Side-chain substitutions in a minibinder against a bacterial DUF1269 protein

The starting design is a 70-residue minibinder that rests two strands and a helix against its target, a bacterial DUF1269 domain-containing protein. All structures and binding outcomes here are computed, and none has been checked by experiment.

Target sequence: MRGPIDYIVLEFEGNQFKGEVLSALTDAVSKKIINVLDLAVILKDENGNVVSLELNNLDGELAQSIAALHREKAGLISMEDTEEVGEVLAPNNAAGLLIIEQLWAKDLKRALINANGKLVSEGRIHPDAAAELDEEEEN

Starting binder sequence: RLKLGRPFILIRFRFDKDKKAWIHDAYDYDKNGNLLKEYKFEFPDPDGEITDSDLLLYSFMIVFYIRYLN

The binder's first strand pairs with a target strand, its I9 and I11 forming backbone hydrogen bonds along target Y7, V9 and E11. Its third strand runs beside target K118 to R124. Its helix covers a largely nonpolar surface, setting L56 against target V21, A24 and L25, and F60 among target I8, L25, I34, L98 and I100. Each candidate is compared with the parent sequence, meaning the best design so far, and replaces it only if predicted to bind better.

When F60K is introduced into the parent sequence, predicted binding declines sharply. The phenylalanine on the binder helix sits among aliphatic target side chains, whereas the lysine variant cannot be placed on the target with confidence. The likely cause is the cost of removing a large nonpolar ring and offering a charge in its place.

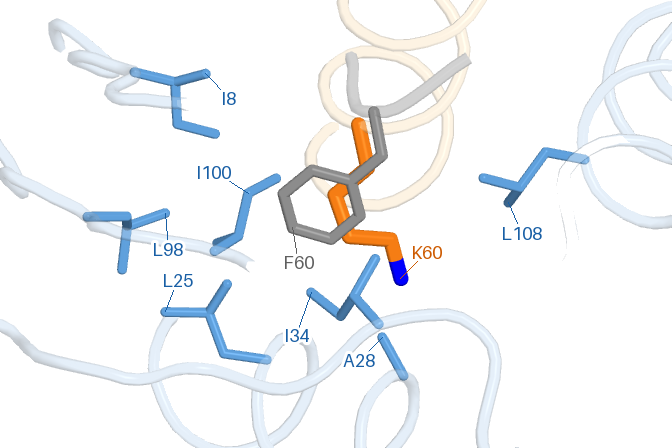
Binder F60K, with the old side chain in gray, the new one in orange, and target residues including I8, L25, I34 and I100 in blue. Only one of the repeated predictions is pictured each time, with dashes for its possible hydrogen bonds; the text follows the consensus of the predictions, so the two can differ.

The result for I9V is essentially unchanged predicted binding. Both residues hydrogen-bond from the binder's first strand to target Y7 and V9 through the backbone, which a slightly shorter β-branched side chain would be expected to support equally well.

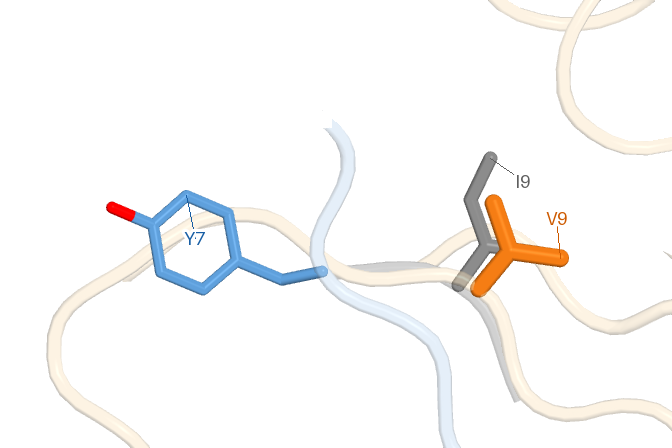
Binder I9V beside target Y7.

In terms of predicted binding, the combination of F13M, L35F, E42R and F60E is a step backward. In the parent, binder F13 meets target F12, loop residue L35 meets target I125 and H126, and E42 pairs with target K118. The candidate has no dependable pose. A charge at the nonpolar site of binder F60 is again a plausible cause, although the other substitutions may contribute.

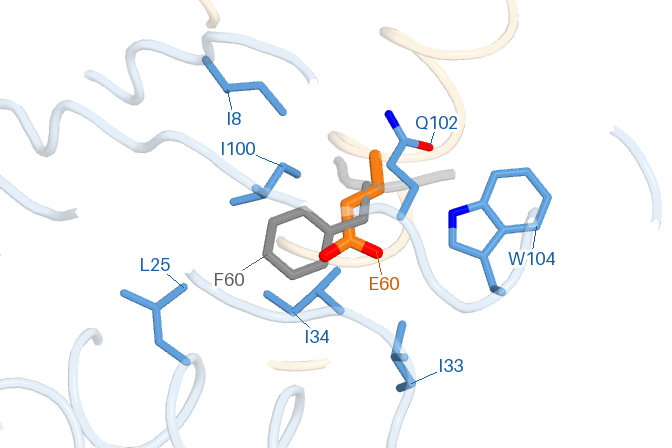
Binder F60E with target I8, L25, I34, I100 and their neighbors.

If L56S is made, binding is likely to be poorer. The helix leucine covers target V21, A24 and L25, while serine only grazes A24. A small polar side chain appears to leave this hydrophobic patch unfilled.

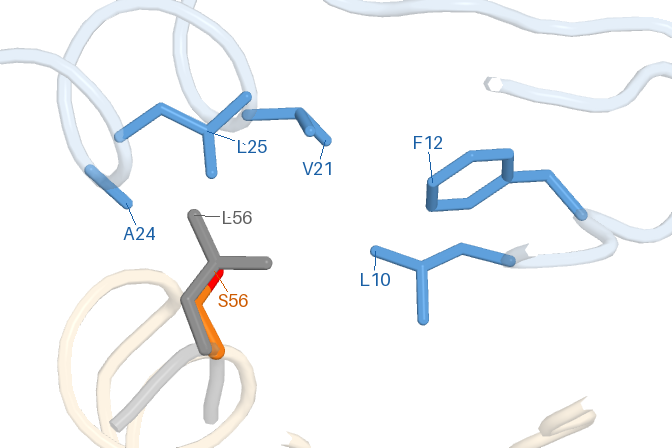
Binder L56S with target L10, F12, V21, A24 and L25.

Against the parent sequence, the candidate carrying R1N, F13K and E38F roughly ties on predicted affinity. The binder's first residue lets go of target E84, and K13 only brushes target F12. On the third strand, F38 keeps the backbone bond to target G123 but loses that to R124. These contacts may contribute little, or the effects may offset one another.

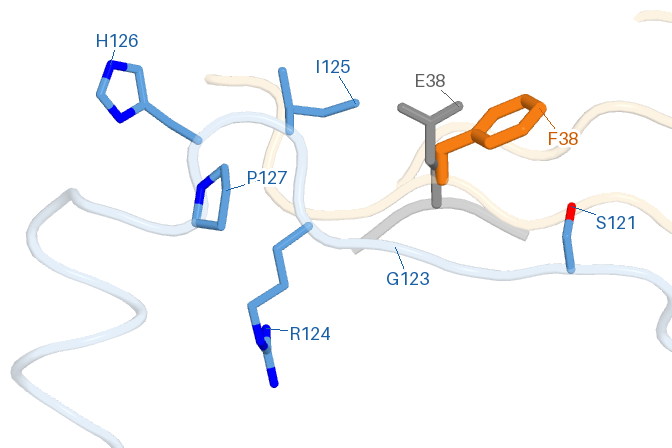
Binder E38F near target G123, R124, I125 and H126.

Predicted affinity for the Y39W candidate stays about the same. The tyrosine on the binder's third strand lies against target L119 and E122, and tryptophan finds no lasting contact, which suggests that this packing is dispensable.

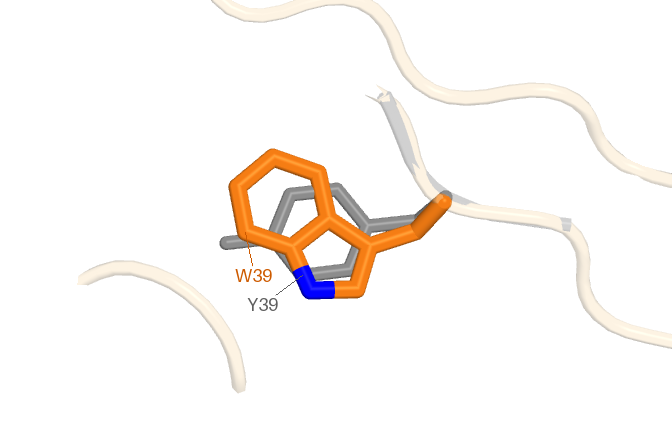
Binder Y39W, with the old binder superimposed on the new pose and no target residue near enough to draw.

When Y27T is introduced, predicted binding holds steady. Neither residue at this second-strand position stays in contact with the target. Elsewhere, binder K40 and S53 lose their packing against target V120 and A24, respectively, at no evident cost.

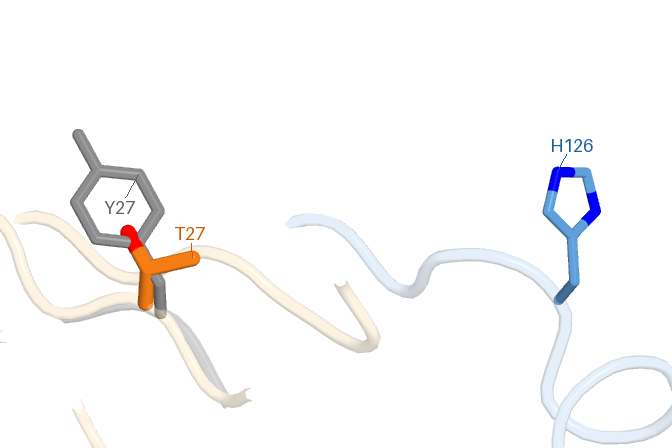
Binder Y27T with target H126.

The net result of K40R, E42R and F60D is poorer predicted binding. Binder K40 and E42 pair with the target backbone in the parent, but this candidate yields no reliable pose for comparison. Its decline fits the idea that binder position 60 resists charge, though aspartate is not tested alone. The starting design remains the parent sequence.

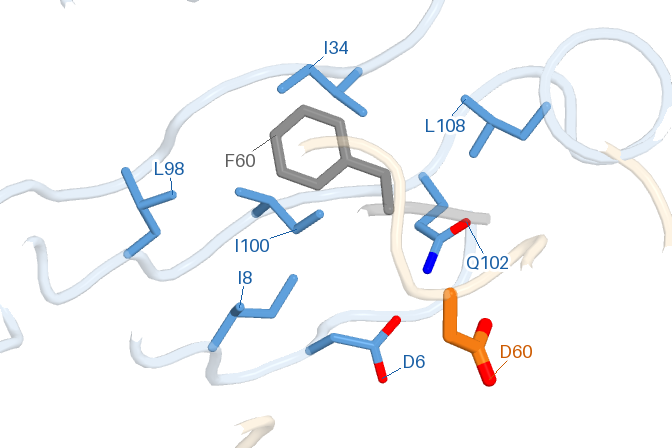
Binder F60D, superimposed on the earlier design's pose, among target residues including D6, I8, I34 and I100.

In terms of predicted binding, F13I, K40I and L56I together are an improvement. Binder I13 stays against target F12 and adds a backbone hydrogen bond to E11, extending the strand pairing. Binder I40 keeps its backbone bonds and adds packing on target S121, while I56 exchanges target V21 for F12 and retains A24 and L25. No single substitution can take the credit, and all three enter the parent sequence.

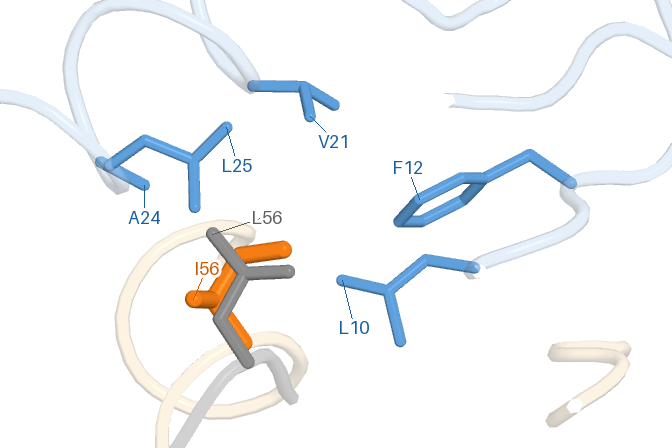
Binder L56I with target L10, F12, V21, A24 and L25.

If L10Y is made, binding is expected to be better. Leucine on the binder's first strand reaches only target V9. Tyrosine keeps that contact, extends to target E11 and V88, and hydrogen-bonds to E11. A ring tipped with a hydroxyl seems well matched to a site where valines lie beside a carboxylate. The substitution is carried forward.

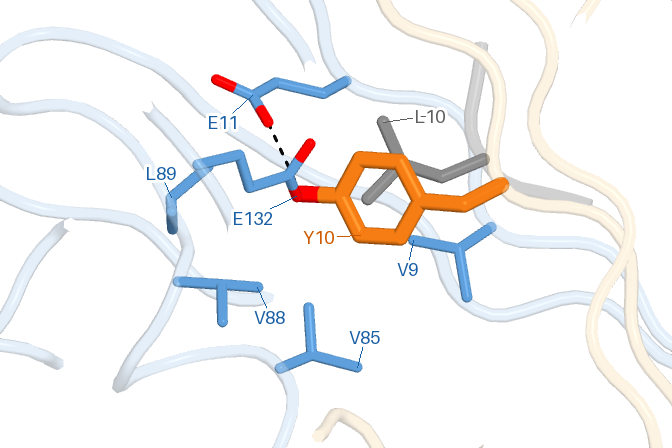
Binder L10Y with target residues including V9, E11, V85 and V88.

Against this new parent sequence, the I9V candidate ties on predicted affinity. The backbone bonds to target Y7 and V9 persist as before, and the parent keeps its isoleucine.

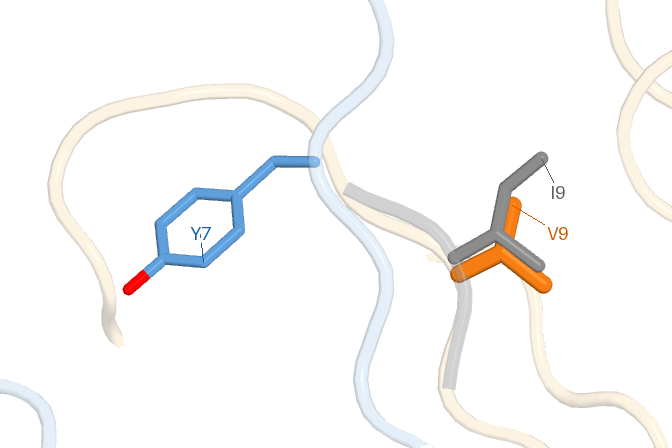
Binder I9V next to target Y7.

Predicted affinity for the D52Y candidate goes up. Aspartate on the binder helix holds a negative charge close to target E20, whereas tyrosine lies against target F12, E20 and V21. Binder L55 also comes to rest on target F12. The gain probably combines relief of charge repulsion with added packing, and D52Y joins the parent sequence.

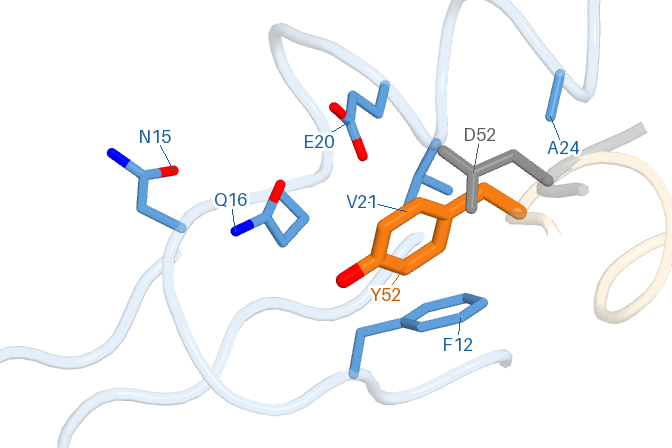
Binder D52Y with target residues including F12, Q16, E20 and V21.

When R1G, K3N, I9T and I56L are introduced together, predicted binding improves. Binder loop positions 1 and 3 only skim target E84 before and after, T9 preserves the strand pairing, and L56 keeps target A24 and L25 while leaving F12. These local contacts do not explain the gain. The binder also shifts, so that its M61 and F64 meet target W104, and its F60 leaves target I8 and L25 and gains a backbone hydrogen bond to Q102. The new seating may be responsible, and all four substitutions are retained.

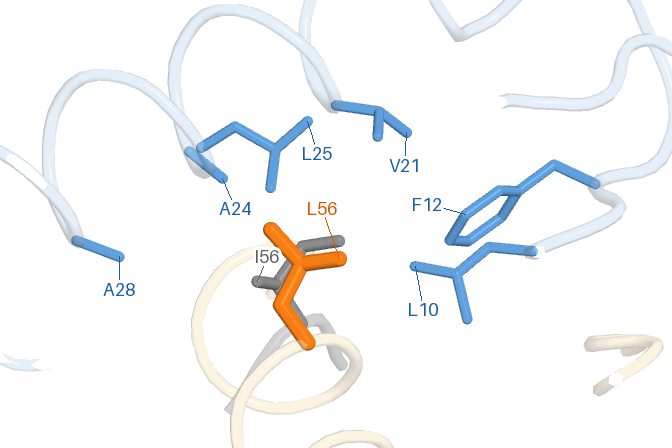
Binder I56L with target residues including F12, V21, A24 and L25.

The result for L56R is much poorer predicted binding. Where the binder's leucine covers target A24 and L25, arginine reaches L10, V21 and L25 and hydrogen-bonds to the V21 backbone. The pose moves, pulling binder Y52 off target Q16 and V21 and binder M61 off target W104. Burying a charge in this nonpolar patch probably costs more than the new contacts return, even with a salt bridge between binder K37 and target E122.

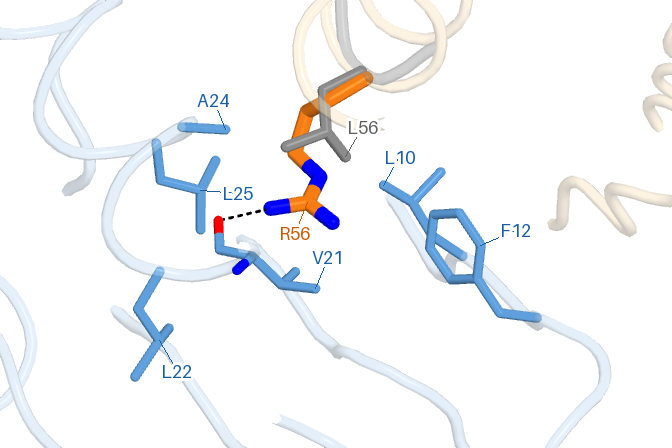
Binder L56R, with the old binder superimposed on the new pose, near target L10, V21, A24 and L25.

In terms of predicted binding, Y10L is a step backward. Leucine retains target V9 but gives up the packing on E11 and V88 and the hydrogen bond to E11, and the pose shifts. This reversal supports the value of the binder's tyrosine in a second sequence background.

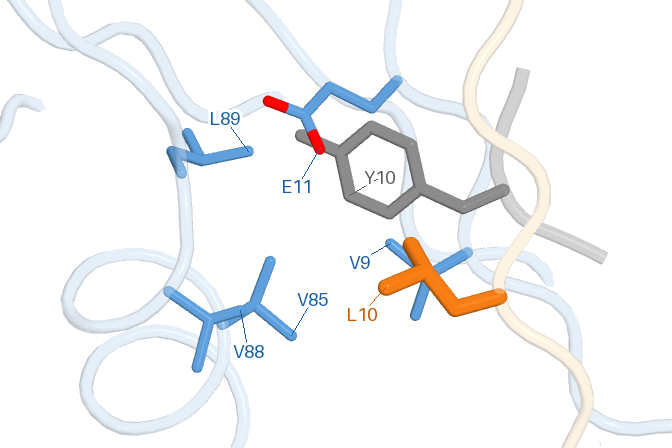
Binder Y10L with target V9, E11, V85, V88 and L89.

If I13L is made, binding is expected to be comparable. Either side chain on the binder's first strand lies against target F12, and the backbone bond to target E11 is preserved. The parent sequence keeps I13.

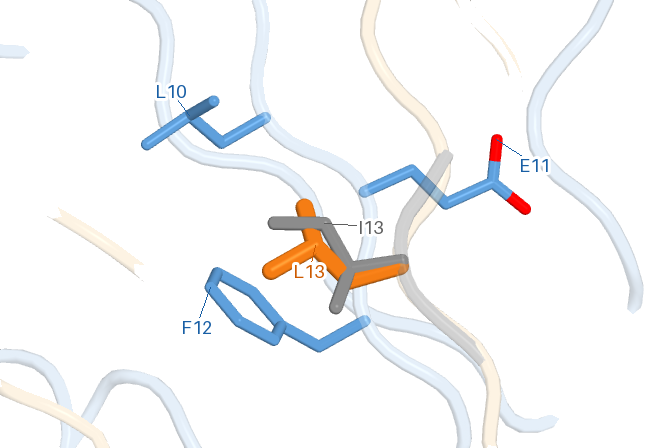
Binder I13L with target L10, E11 and F12.

Against the parent sequence, the candidate with L4Q, R6E, L55A and L56D loses heavily on predicted affinity. In the binder loop, Q4 abandons the leucine's contacts with target Y7, D81 and V85, although E6 still meets target Y7. On the helix, A55 loses a slight contact with target F12, and D56 retains only target L25. A carboxylate on that hydrophobic patch and the lost loop packing are both plausible causes, and this candidate cannot separate them.

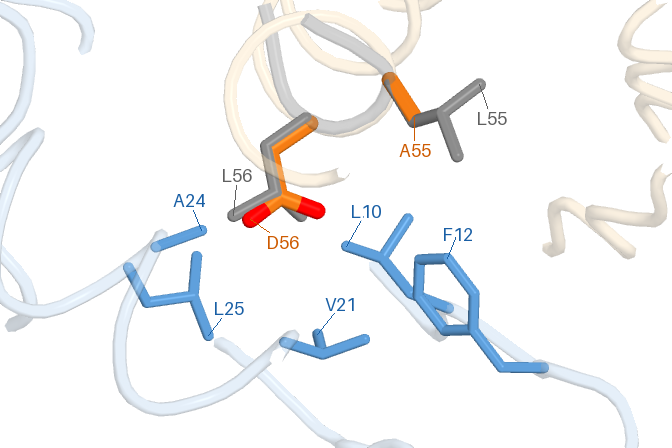
Binder L56D and L55A with target L10, F12, V21, A24 and L25.

Predicted affinity for the candidate with N3R, F8Y, F60Y and F64L goes down steeply. Binder R3 gains a backbone hydrogen bond to target E84, but Y8 loses target V9 and the pose shifts. On the helix, Y60 keeps the phenylalanine's contacts and adds target I33, while L64 gains target Q102 but loses P4, L108 and L112. The smaller side chain at 64, or a hydroxyl in the nonpolar surroundings of 60, could account for the decline, but neither is tested alone. The parent sequence stands.

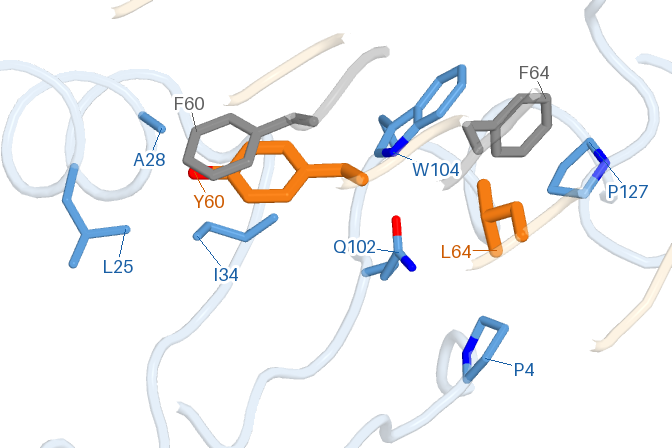
Binder F60Y and F64L with target residues including P4, I34, Q102 and W104.

The best design overall is therefore the parent sequence that differs from the start by R1G, K3N, I9T, L10Y, F13I, K40I and D52Y, with position 56 returned to leucine. It is predicted to bind far better than the starting design, and its interface is modelled with confidence.

Final binder sequence: GLNLGRPFTYIRIRFDKDKKAWIHDAYDYDKNGNLLKEYIFEFPDPDGEITYSDLLLYSFMIVFYIRYLN

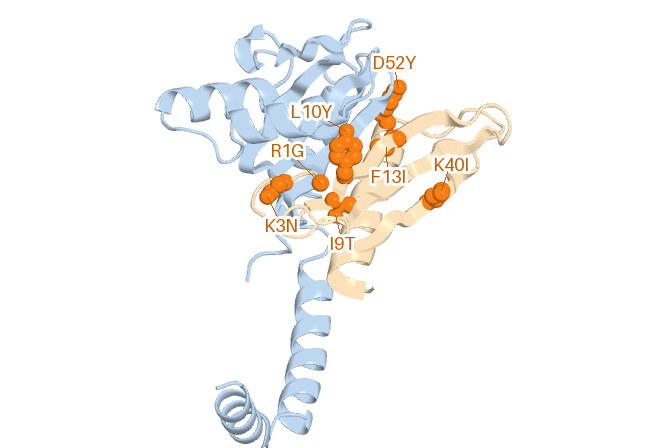
The final complex, with the target in pale blue, the binder in pale orange, and side chains that differ from the start as orange spheres.

The predictions favor a binder that pairs one strand with target Y7 to E11 and lays a hydrophobic helix alongside. On that strand, binder positions 9, 11 and 13 supply the backbone hydrogen bonds. Position 9 accommodates the β-branched isoleucine, valine or threonine, and position 13 does equally well with isoleucine or leucine. Position 10 favors a tyrosine that reaches target E11 and V88, while binder R12 forms a salt bridge with the same glutamate. In the preceding loop, binder L2 and L4 rest on the target helix around E84 and V85. The third strand seems less important, since it makes no steady contact in the final model.

On the binder helix, the predictions favor tyrosine over aspartate at 52, beside target E20, and leucine or isoleucine at 56, against target A24 and L25. They also favor keeping phenylalanine at 60, against target I34 and I100, and, less certainly, at 64, against target W104, L108 and L112. The choices to avoid are an acidic residue facing target E20, a small polar residue at binder position 56 and, above all, a charged side chain at binder position 56 or 60.